# Tuning a nanobody against a MoaD family protein

The target was a MoaD family protein from Eubacteriales, and the sequence used may be a single domain of it. The site comprised a helical surface bearing two aspartates, an adjoining strand and turn, and a glycine-containing loop.

Target sequence: MRNSRSWVCKMPRGGWLGMMGLNEGKDSMVTISVVFQGNYRLLTGQGRVEIQLPQGSSVNDLIAYLADRYGGDLRDQLIDPGTGKVWSLMALAVNGKILNSVEKFSLILKTGDEVLFLPPALGG

Starting nanobody (VHH): QVQLQESGGGLVQAGGSLRLSCAASGGTDSINIMAWFRQAPGKAREFAAGIRWFTGITDYEDSVKGRFTISRDNAKNTMYLQMNSLKPEDTAVYYCAADDSLYRLKDLTEDTVAYWGKGTQVTVSS

A model of the two together, with the target as the first chain:
Amino acid sequence: MRNSRSWVCKMPRGGWLGMMGLNEGKDSMVTISVVFQGNYRLLTGQGRVEIQLPQGSSVNDLIAYLADRYGGDLRDQLIDPGTGKVWSLMALAVNGKILNSVEKFSLILKTGDEVLFLPPALGG
Amino acid sequence: QVQLQESGGGLVQAGGSLRLSCAASGGTDSINIMAWFRQAPGKAREFAAGIRWFTGITDYEDSVKGRFTISRDNAKNTMYLQMNSLKPEDTAVYYCAADDSLYRLKDLTEDTVAYWGKGTQVTVSS
Repeated sequence: MRNSRSWVCKMPRGGWLGMMGLNEGKDSMVTISVVFQGNYRLLTGQGRVEIQLPQGSSVNDLIAYLADRYGGDLRDQLIDPGTGKVWSLMALAVNGKILNSVEKFSLILKTGDEVLFLPPALGG
Repeated sequence: QVQLQESGGGLVQAGGSLRLSCAASGGTDSINIMAWFRQAPGKAREFAAGIRWFTGITDYEDSVKGRFTISRDNAKNTMYLQMNSLKPEDTAVYYCAADDSLYRLKDLTEDTVAYWGKGTQVTVSS
């Protein structure tokens, strides 16, 4: 696959305004609703959150974003520290459809998508 | 396989600036992270700055924060490192790095990175 994803808007640094970096004058974002069930709710302190990501972001990009935002305990639930990849038994749903294998996490997200994080299945 | 080519290194006086470039080619669809590492004389190759390719989230080694800015140009598949206010301790070989993992940017090490460039020398004189 070619790298066809476009520039991303960065927040200006030095607080909110300081996190935004220079772009080619374009901001292109999608808004994703993330739902945390089970232990994920406890780890994040939230049942639901709205997340903005650059257009062209995948489920994997969302996972990296969430791991960065919420820190170590959530990161350890999402990402195998030995490989740097999502745990092989990770399951989540996008708009009610279960993604039960990690190769499906290349799915590109769009505004209005709902991503539900489910506790891992232990039967595998 | 992913190929990385650095350019822009050289000799500069303390307080000066340089801009490094890293062009990526050959199977770049698997890149999630790009980063700059540097290896000072007698030291290990260490993380300096990194960027998540698609989200644009950046992170920096503490000693370069505020002086270095990492950025990218999607149309050219090229990452840049703008280095301002250079100090003699910034003297090092700077390596472009790429990886397909979701590690925290600051947790990247020489052992976790999949692809490397050949490096470009930056020398900062007093």

All structures and outcomes here came from computational predictions of the complex and its interface, not from measurements. Each mutant was made from, and compared with, the best design so far. Residues are numbered sequentially along each chain, not by an antibody scheme, and mutations always refer to the nanobody.

## The acidic helix and the glycine loop

The first mutant combined R52T and F54L in CDR2. Arg52 had rested on target Ala64 and formed a salt bridge with Asp68, while Phe54 lay against target Asp61. The pair was predicted to weaken binding greatly. No reliable pose emerged, possibly because the salt bridge was gone.

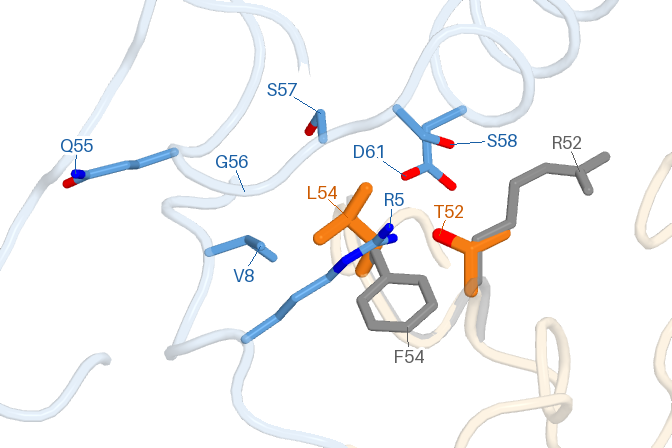
F54L and R52T overlaid on the earlier pose near target Ser57 and Asp61, with old side chains gray, new ones orange and target residues blue. Throughout, dashed lines are the polar contacts of just the one model drawn; the description keeps to bonds found in a majority of the models.

F54A came next, with Y103M in CDR3. Phe54 had contacted target Asp61, and Tyr103 had hydrogen-bonded to the target backbone at Pro81, Gly82 and Gly84. Predicted affinity fell sharply, and the nanobody could not be placed with confidence. Methionine cannot replace tyrosine's hydroxyl, which may have contributed.

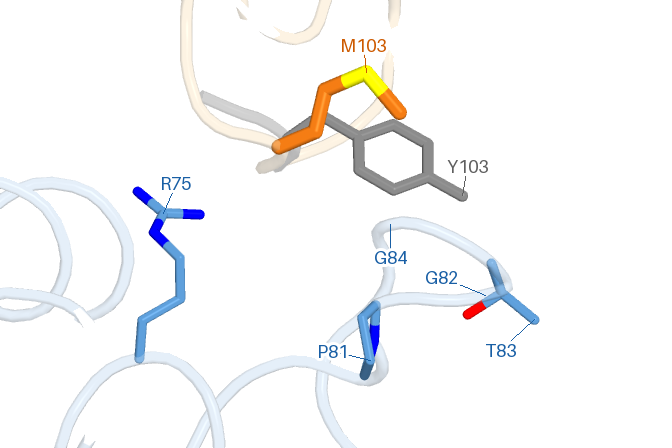
Y103M beside target Pro81, Gly82, Thr83 and Gly84.

I57T and Y103R replaced an isoleucine that grazed target Tyr65 and Asp68, along with the same loop-binding tyrosine. This mutant was expected to enhance affinity, and both mutations were kept. In a shifted pose, Thr57 brushed target Asp68, while Arg103 hydrogen-bonded to the backbone of target Gly82 and leaned on Gly84. These contacts did not obviously explain the gain.

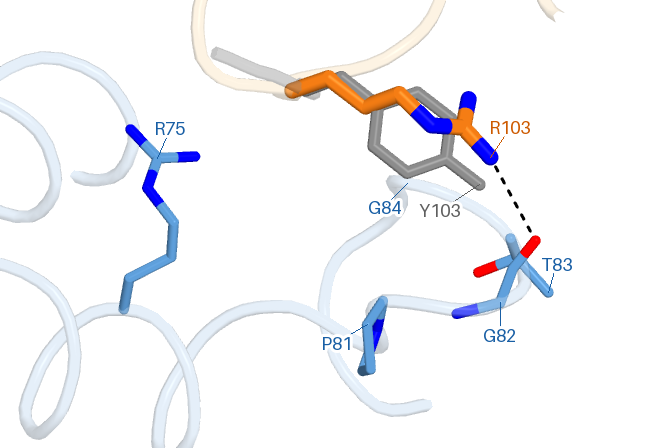
Y103R with target Arg75 and the Pro81 to Gly84 loop.

F54S and R103S introduced two serines. Phe54 by then only skimmed the target around Gly56 and Asp61, while Arg103 bonded to target Gly82. Predicted affinity dropped steeply, with no dependable pose. Serine may have been too short to reach the target from either position.

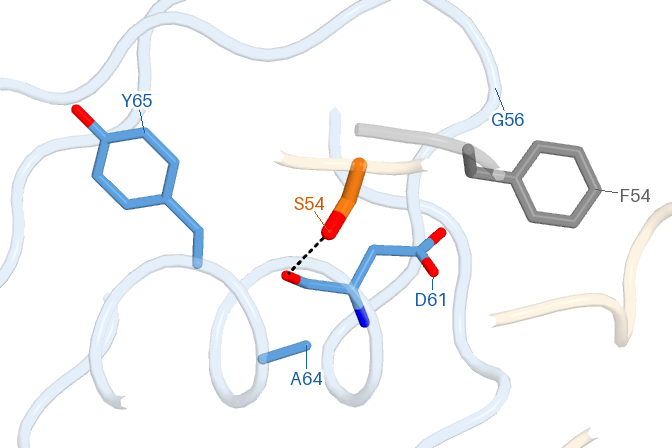
F54S near target Gly56, Asp61, Ala64 and Tyr65.

## CDR2 and the surface around target Asp61

T55L changed a threonine that lightly touched target Trp7, Leu53, Pro54 and Asp61. It was predicted to strengthen binding and was carried forward. The pose adjusted, and Leu55 settled against target Asp61 and Tyr65. Its larger nonpolar side chain probably covered this face of the helix better.

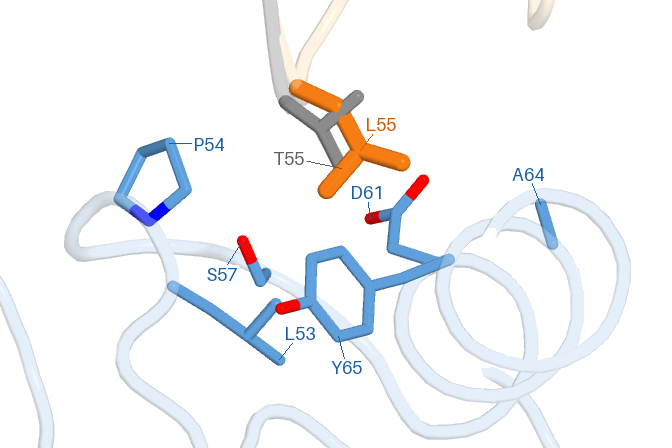
T55L among target Leu53, Pro54, Asp61 and Tyr65.

F54M and D100E altered two marginal contacts, Phe54 with target Pro54 and Asp61, and Asp100 with target Lys85. Predicted affinity rose, and both joined the best design so far. As the pose moved, Met54 nestled against target Gly56, Ser57 and Asp61, while Glu100 still only grazed target Lys85. Flexible methionine may have fitted the turn better, though its effect was not isolated.

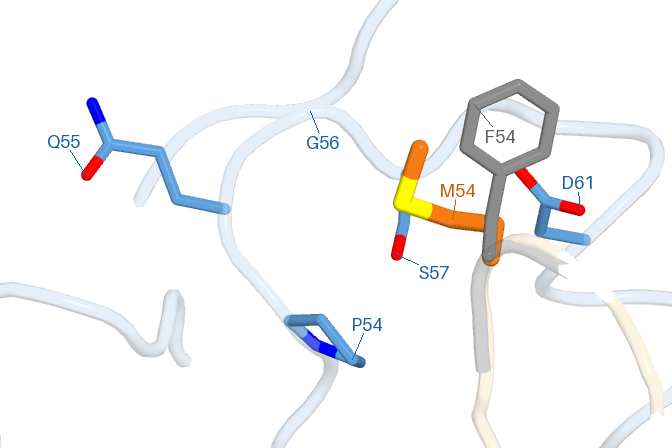
F54M near target Gly56, Ser57 and Asp61, with the old binder overlaid on the new pose.

M54D and T58S replaced that methionine on the turn and a threonine with no lasting target contact. They were expected to reduce affinity severely. No trustworthy pose remained, plausibly because Asp54 brought a negative charge close to target Asp61.

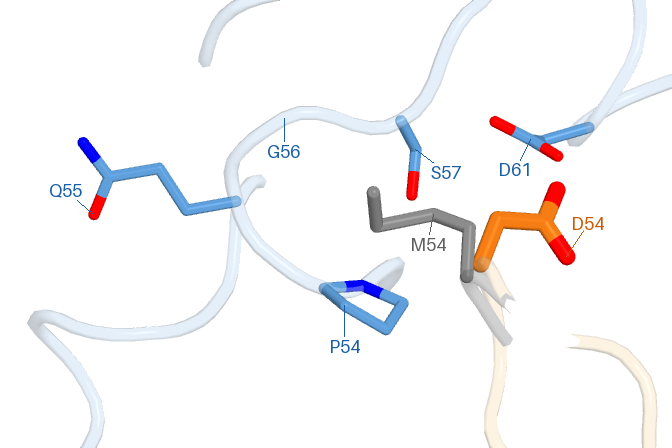
M54D overlaid on the earlier pose beside target Gly56, Ser57 and Asp61.

## The helical face and target Arg75

G56Q was paired with R104Y. The nanobody's Gly56 had no regular partner, and Arg104 lay against target Arg75. Predicted affinity fell a long way. Gln56 gained a hydrogen bond to target Asp27 and Tyr104 one to target Arg75, but the pose shifted and binder Leu102 left target Asn60. The rearrangement may have cost more than the new bonds returned.

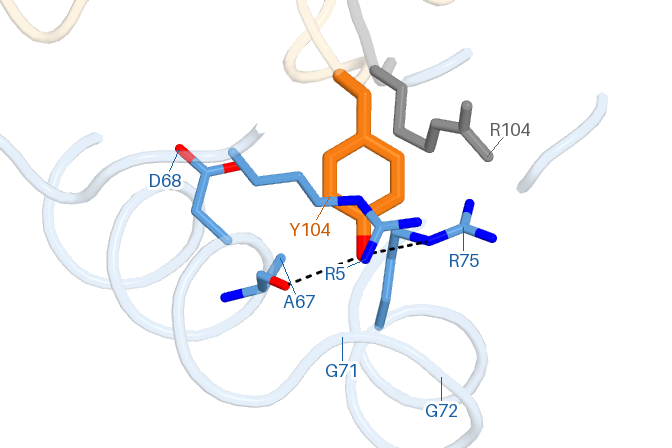
R104Y near target Asp68 and Arg75.

L55W and R104K changed the leucine lying across target Asp61, Ala64 and Tyr65 and the arginine beside target Arg75. This mutant was predicted to weaken binding substantially. Both positions kept their partners, and Trp55 added target Pro54. Elsewhere, binder Arg52 lost target Ala64, and binder Leu102 traded target Asn60 for Ala64. The bulky indole may have pushed the nanobody out of position.

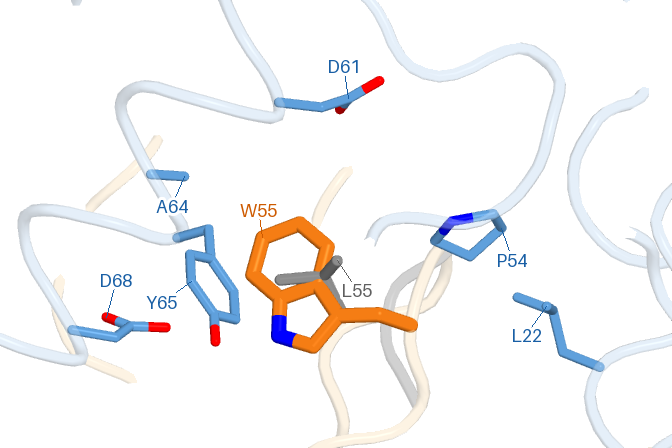
L55W near target Pro54, Asp61, Ala64 and Tyr65, with the old binder overlaid on the new pose.

I51M and L55N replaced an isoleucine without stable target contact and the same helix-facing leucine. Predicted affinity plunged, and the pose became uncertain. Polar asparagine was probably a poor substitute for leucine's nonpolar surface, although Met51 could also have mattered.

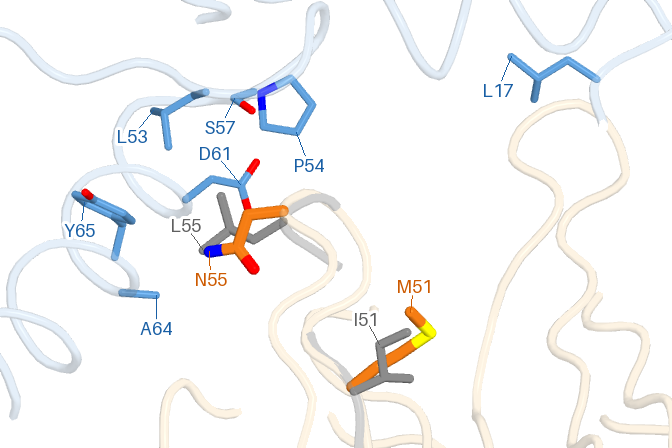
L55N and I51M with target Asp61, Ala64 and Tyr65.

N32K in CDR1 came with R104H. Asn32 had only brushed target Asp61, while Arg104 contacted target Arg75. Predicted affinity was essentially unchanged, and neither was kept. In a shifted pose, Lys32 formed a salt bridge with target Asp61, and His104 stayed on target Arg75. An exposed charge pair may barely repay the cost of shedding water.

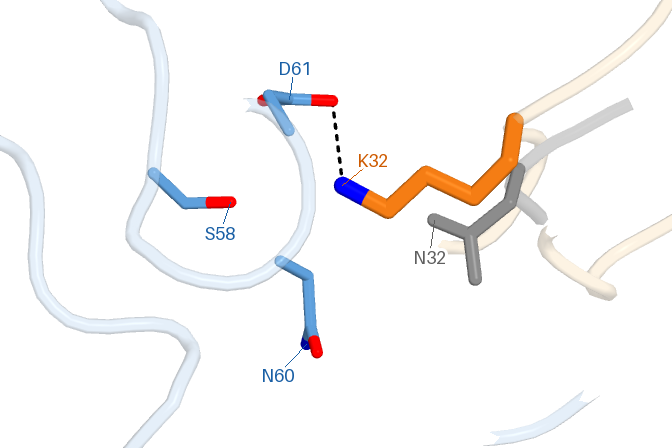
N32K beside target Ser58, Asn60 and Asp61.

G56S added a small side chain where the nanobody had no persistent contact. Predicted affinity held level, so glycine stayed. Ser56 found no steady partner either, which likely explained the result.

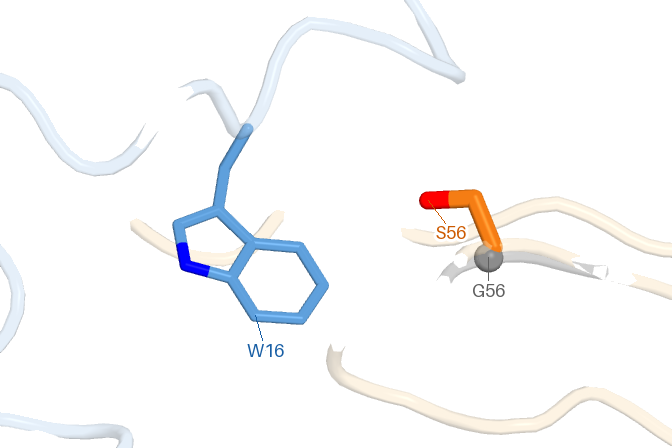
G56S near target Trp16, with the old binder overlaid on the new pose.

R52N and S101Q replaced the arginine paired with target Asp68 and a serine resting on target Gly84. They were expected to reduce affinity greatly, and no convincing pose was found. Neutral asparagine could not preserve the salt bridge, and glutamine may have crowded the target loop.

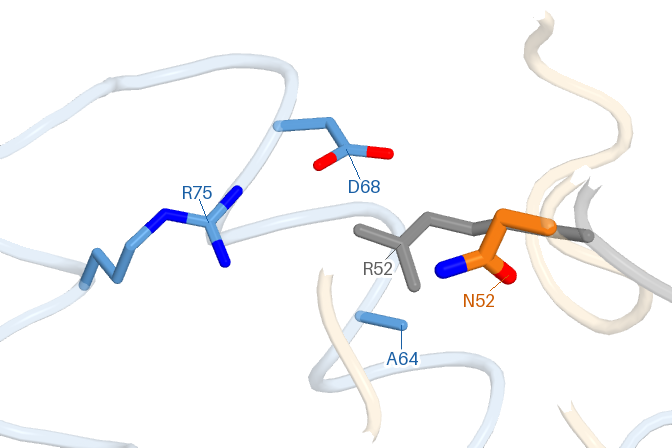
R52N overlaid on the earlier pose near target Ala64, Asp68 and Arg75.

M54H and R104W put rings in place of the methionine on target Gly56, Ser57 and Asp61 and the arginine on target Arg75. Predicted affinity fell. The pose moved, with Trp104 remaining on target Arg75 and binder Arg52 drawing away from that like charge to lie against target Asp68. His54 retained only target Asp61, so lost contact with the turn was a plausible cause.

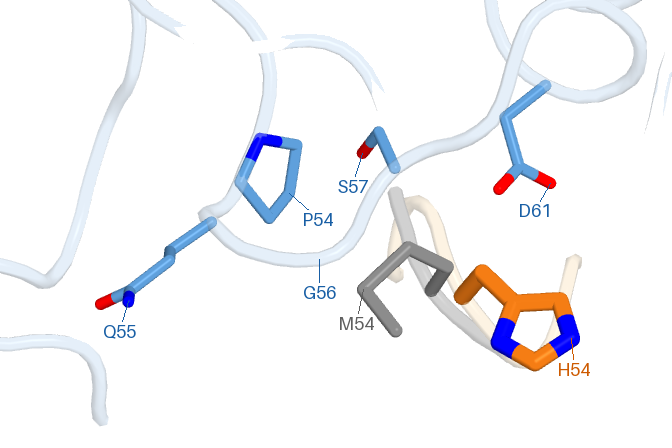
M54H beside target Gly56, Ser57 and Asp61.

## CDR3 and the loop around target Gly84

G56T and R103Y changed the nanobody's unengaged glycine and an arginine that by then hydrogen-bonded to the target backbone at Pro81, Gly82 and Thr83. Predicted affinity stayed about the same, and the best design so far was retained. Thr56 made no lasting contact, while Tyr103, in a shifted pose, bonded to the target backbone at Pro81, Gly82 and Gly84. Both side chains apparently suited this loop, a reason not to credit the earlier gain to Y103R alone.

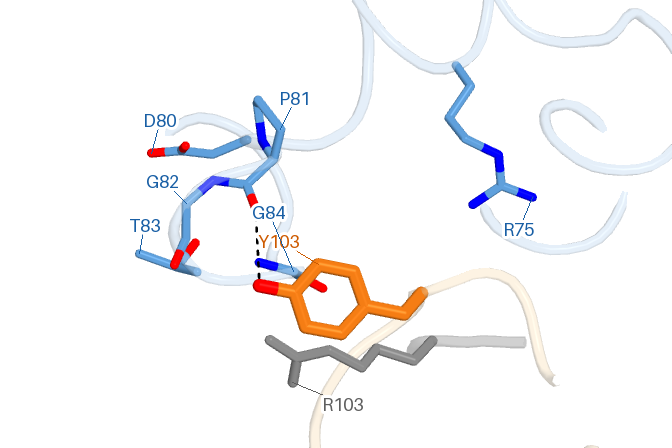
R103Y with target Pro81, Gly82, Thr83 and Gly84.

S101R and R103K altered two residues touching target Gly84, the latter also bonded to the loop's backbone. They were predicted to weaken binding drastically, leaving no reliable pose. Arg101 may have been too large, and lysine lacks arginine's broad array of hydrogen-bond donors.

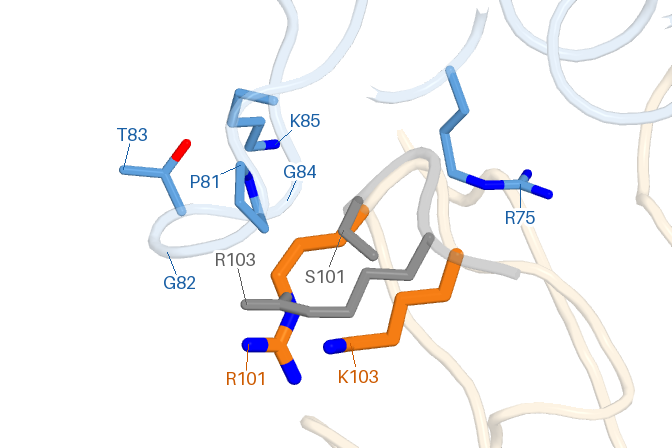
R103K and S101R along the target loop from Pro81 to Lys85.

## The helix's two aspartates

L55D changed only the leucine covering target Asp61, Ala64 and Tyr65. Predicted affinity fell heavily, and the complex had no well-defined pose. Aspartate probably both removed nonpolar packing and repelled target Asp61.

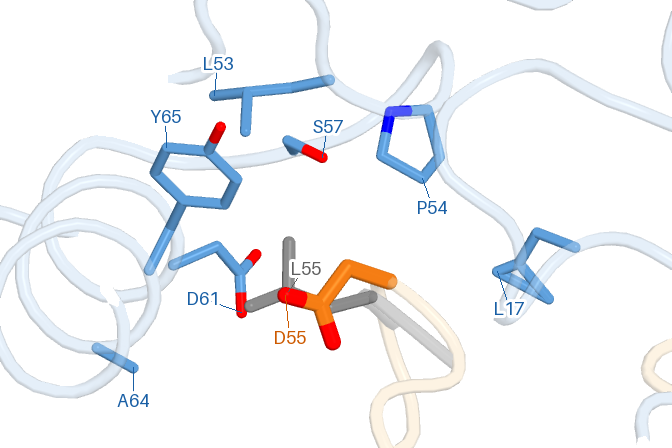
L55D overlaid on the earlier pose near target Asp61, Ala64 and Tyr65.

R52K and R104K exchanged the arginine on target Ala64 and Asp68, and the one on target Arg75, for lysines. The pair was expected to reduce affinity. Lys52 kept the salt bridge but lost target Ala64, while Lys104 stayed on target Arg75. As the pose shifted, binder Glu100 gained a salt bridge with target Lys85, and binder Leu102 moved from target Asn60 to Ala64. Arginine's shape, beyond its charge, seemed to matter at one or both positions.

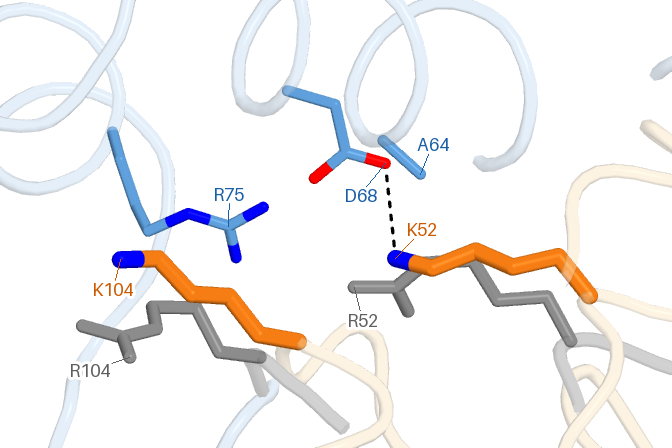
R52K and R104K with target Ala64, Asp68 and Arg75.

## The whole interface

The best design overall carried F54M, T55L, I57T, D100E and Y103R, which together were predicted to strengthen binding greatly over the start.

Final sequence: QVQLQESGGGLVQAGGSLRLSCAASGGTDSINIMAWFRQAPGKAREFAAGIRWMLGTTDYEDSVKGRFTISRDNAKNTMYLQMNSLKPEDTAVYYCAADESLRRLKDLTEDTVAYWGKGTQVTVSS

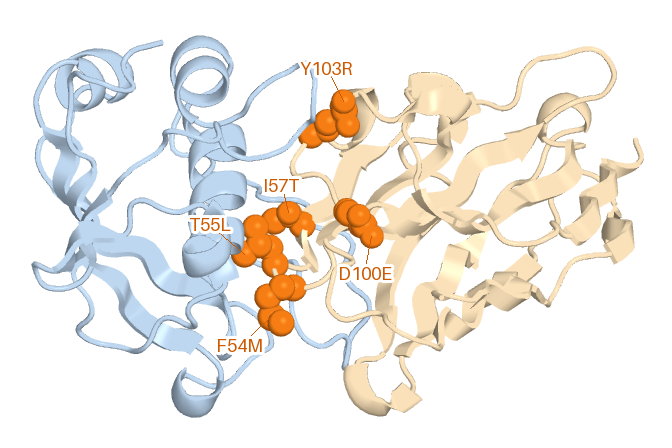
The final complex, with the target pale blue, the nanobody pale orange and the mutated side chains as orange spheres.

Along the target's helix and turn, the predictions favored a binder with arginine at 52 to pair with target Asp68, flexible methionine at 54 and medium-sized, nonpolar leucine at 55. Leu55 had the clearest support, because single mutations tested it.

At the target's glycine loop, they favored a small residue such as serine at binder position 101 and a long hydrogen-bond donor, arginine or tyrosine, at 103. Binder Leu102, never mutated, contacted target Asn60 and Ile79 and shared a backbone hydrogen bond with target Gly84. Binder Arg104 rested on target Arg75, and no mutant replacing it came out ahead.

The predictions argued against acidic or small polar residues at 54 and 55, tryptophan at 55, bulk at 101 and replacing Arg52, though most of that evidence came from paired mutations. They favored keeping both helix and loop closely packed over adding hydrogen bonds or salt bridges elsewhere.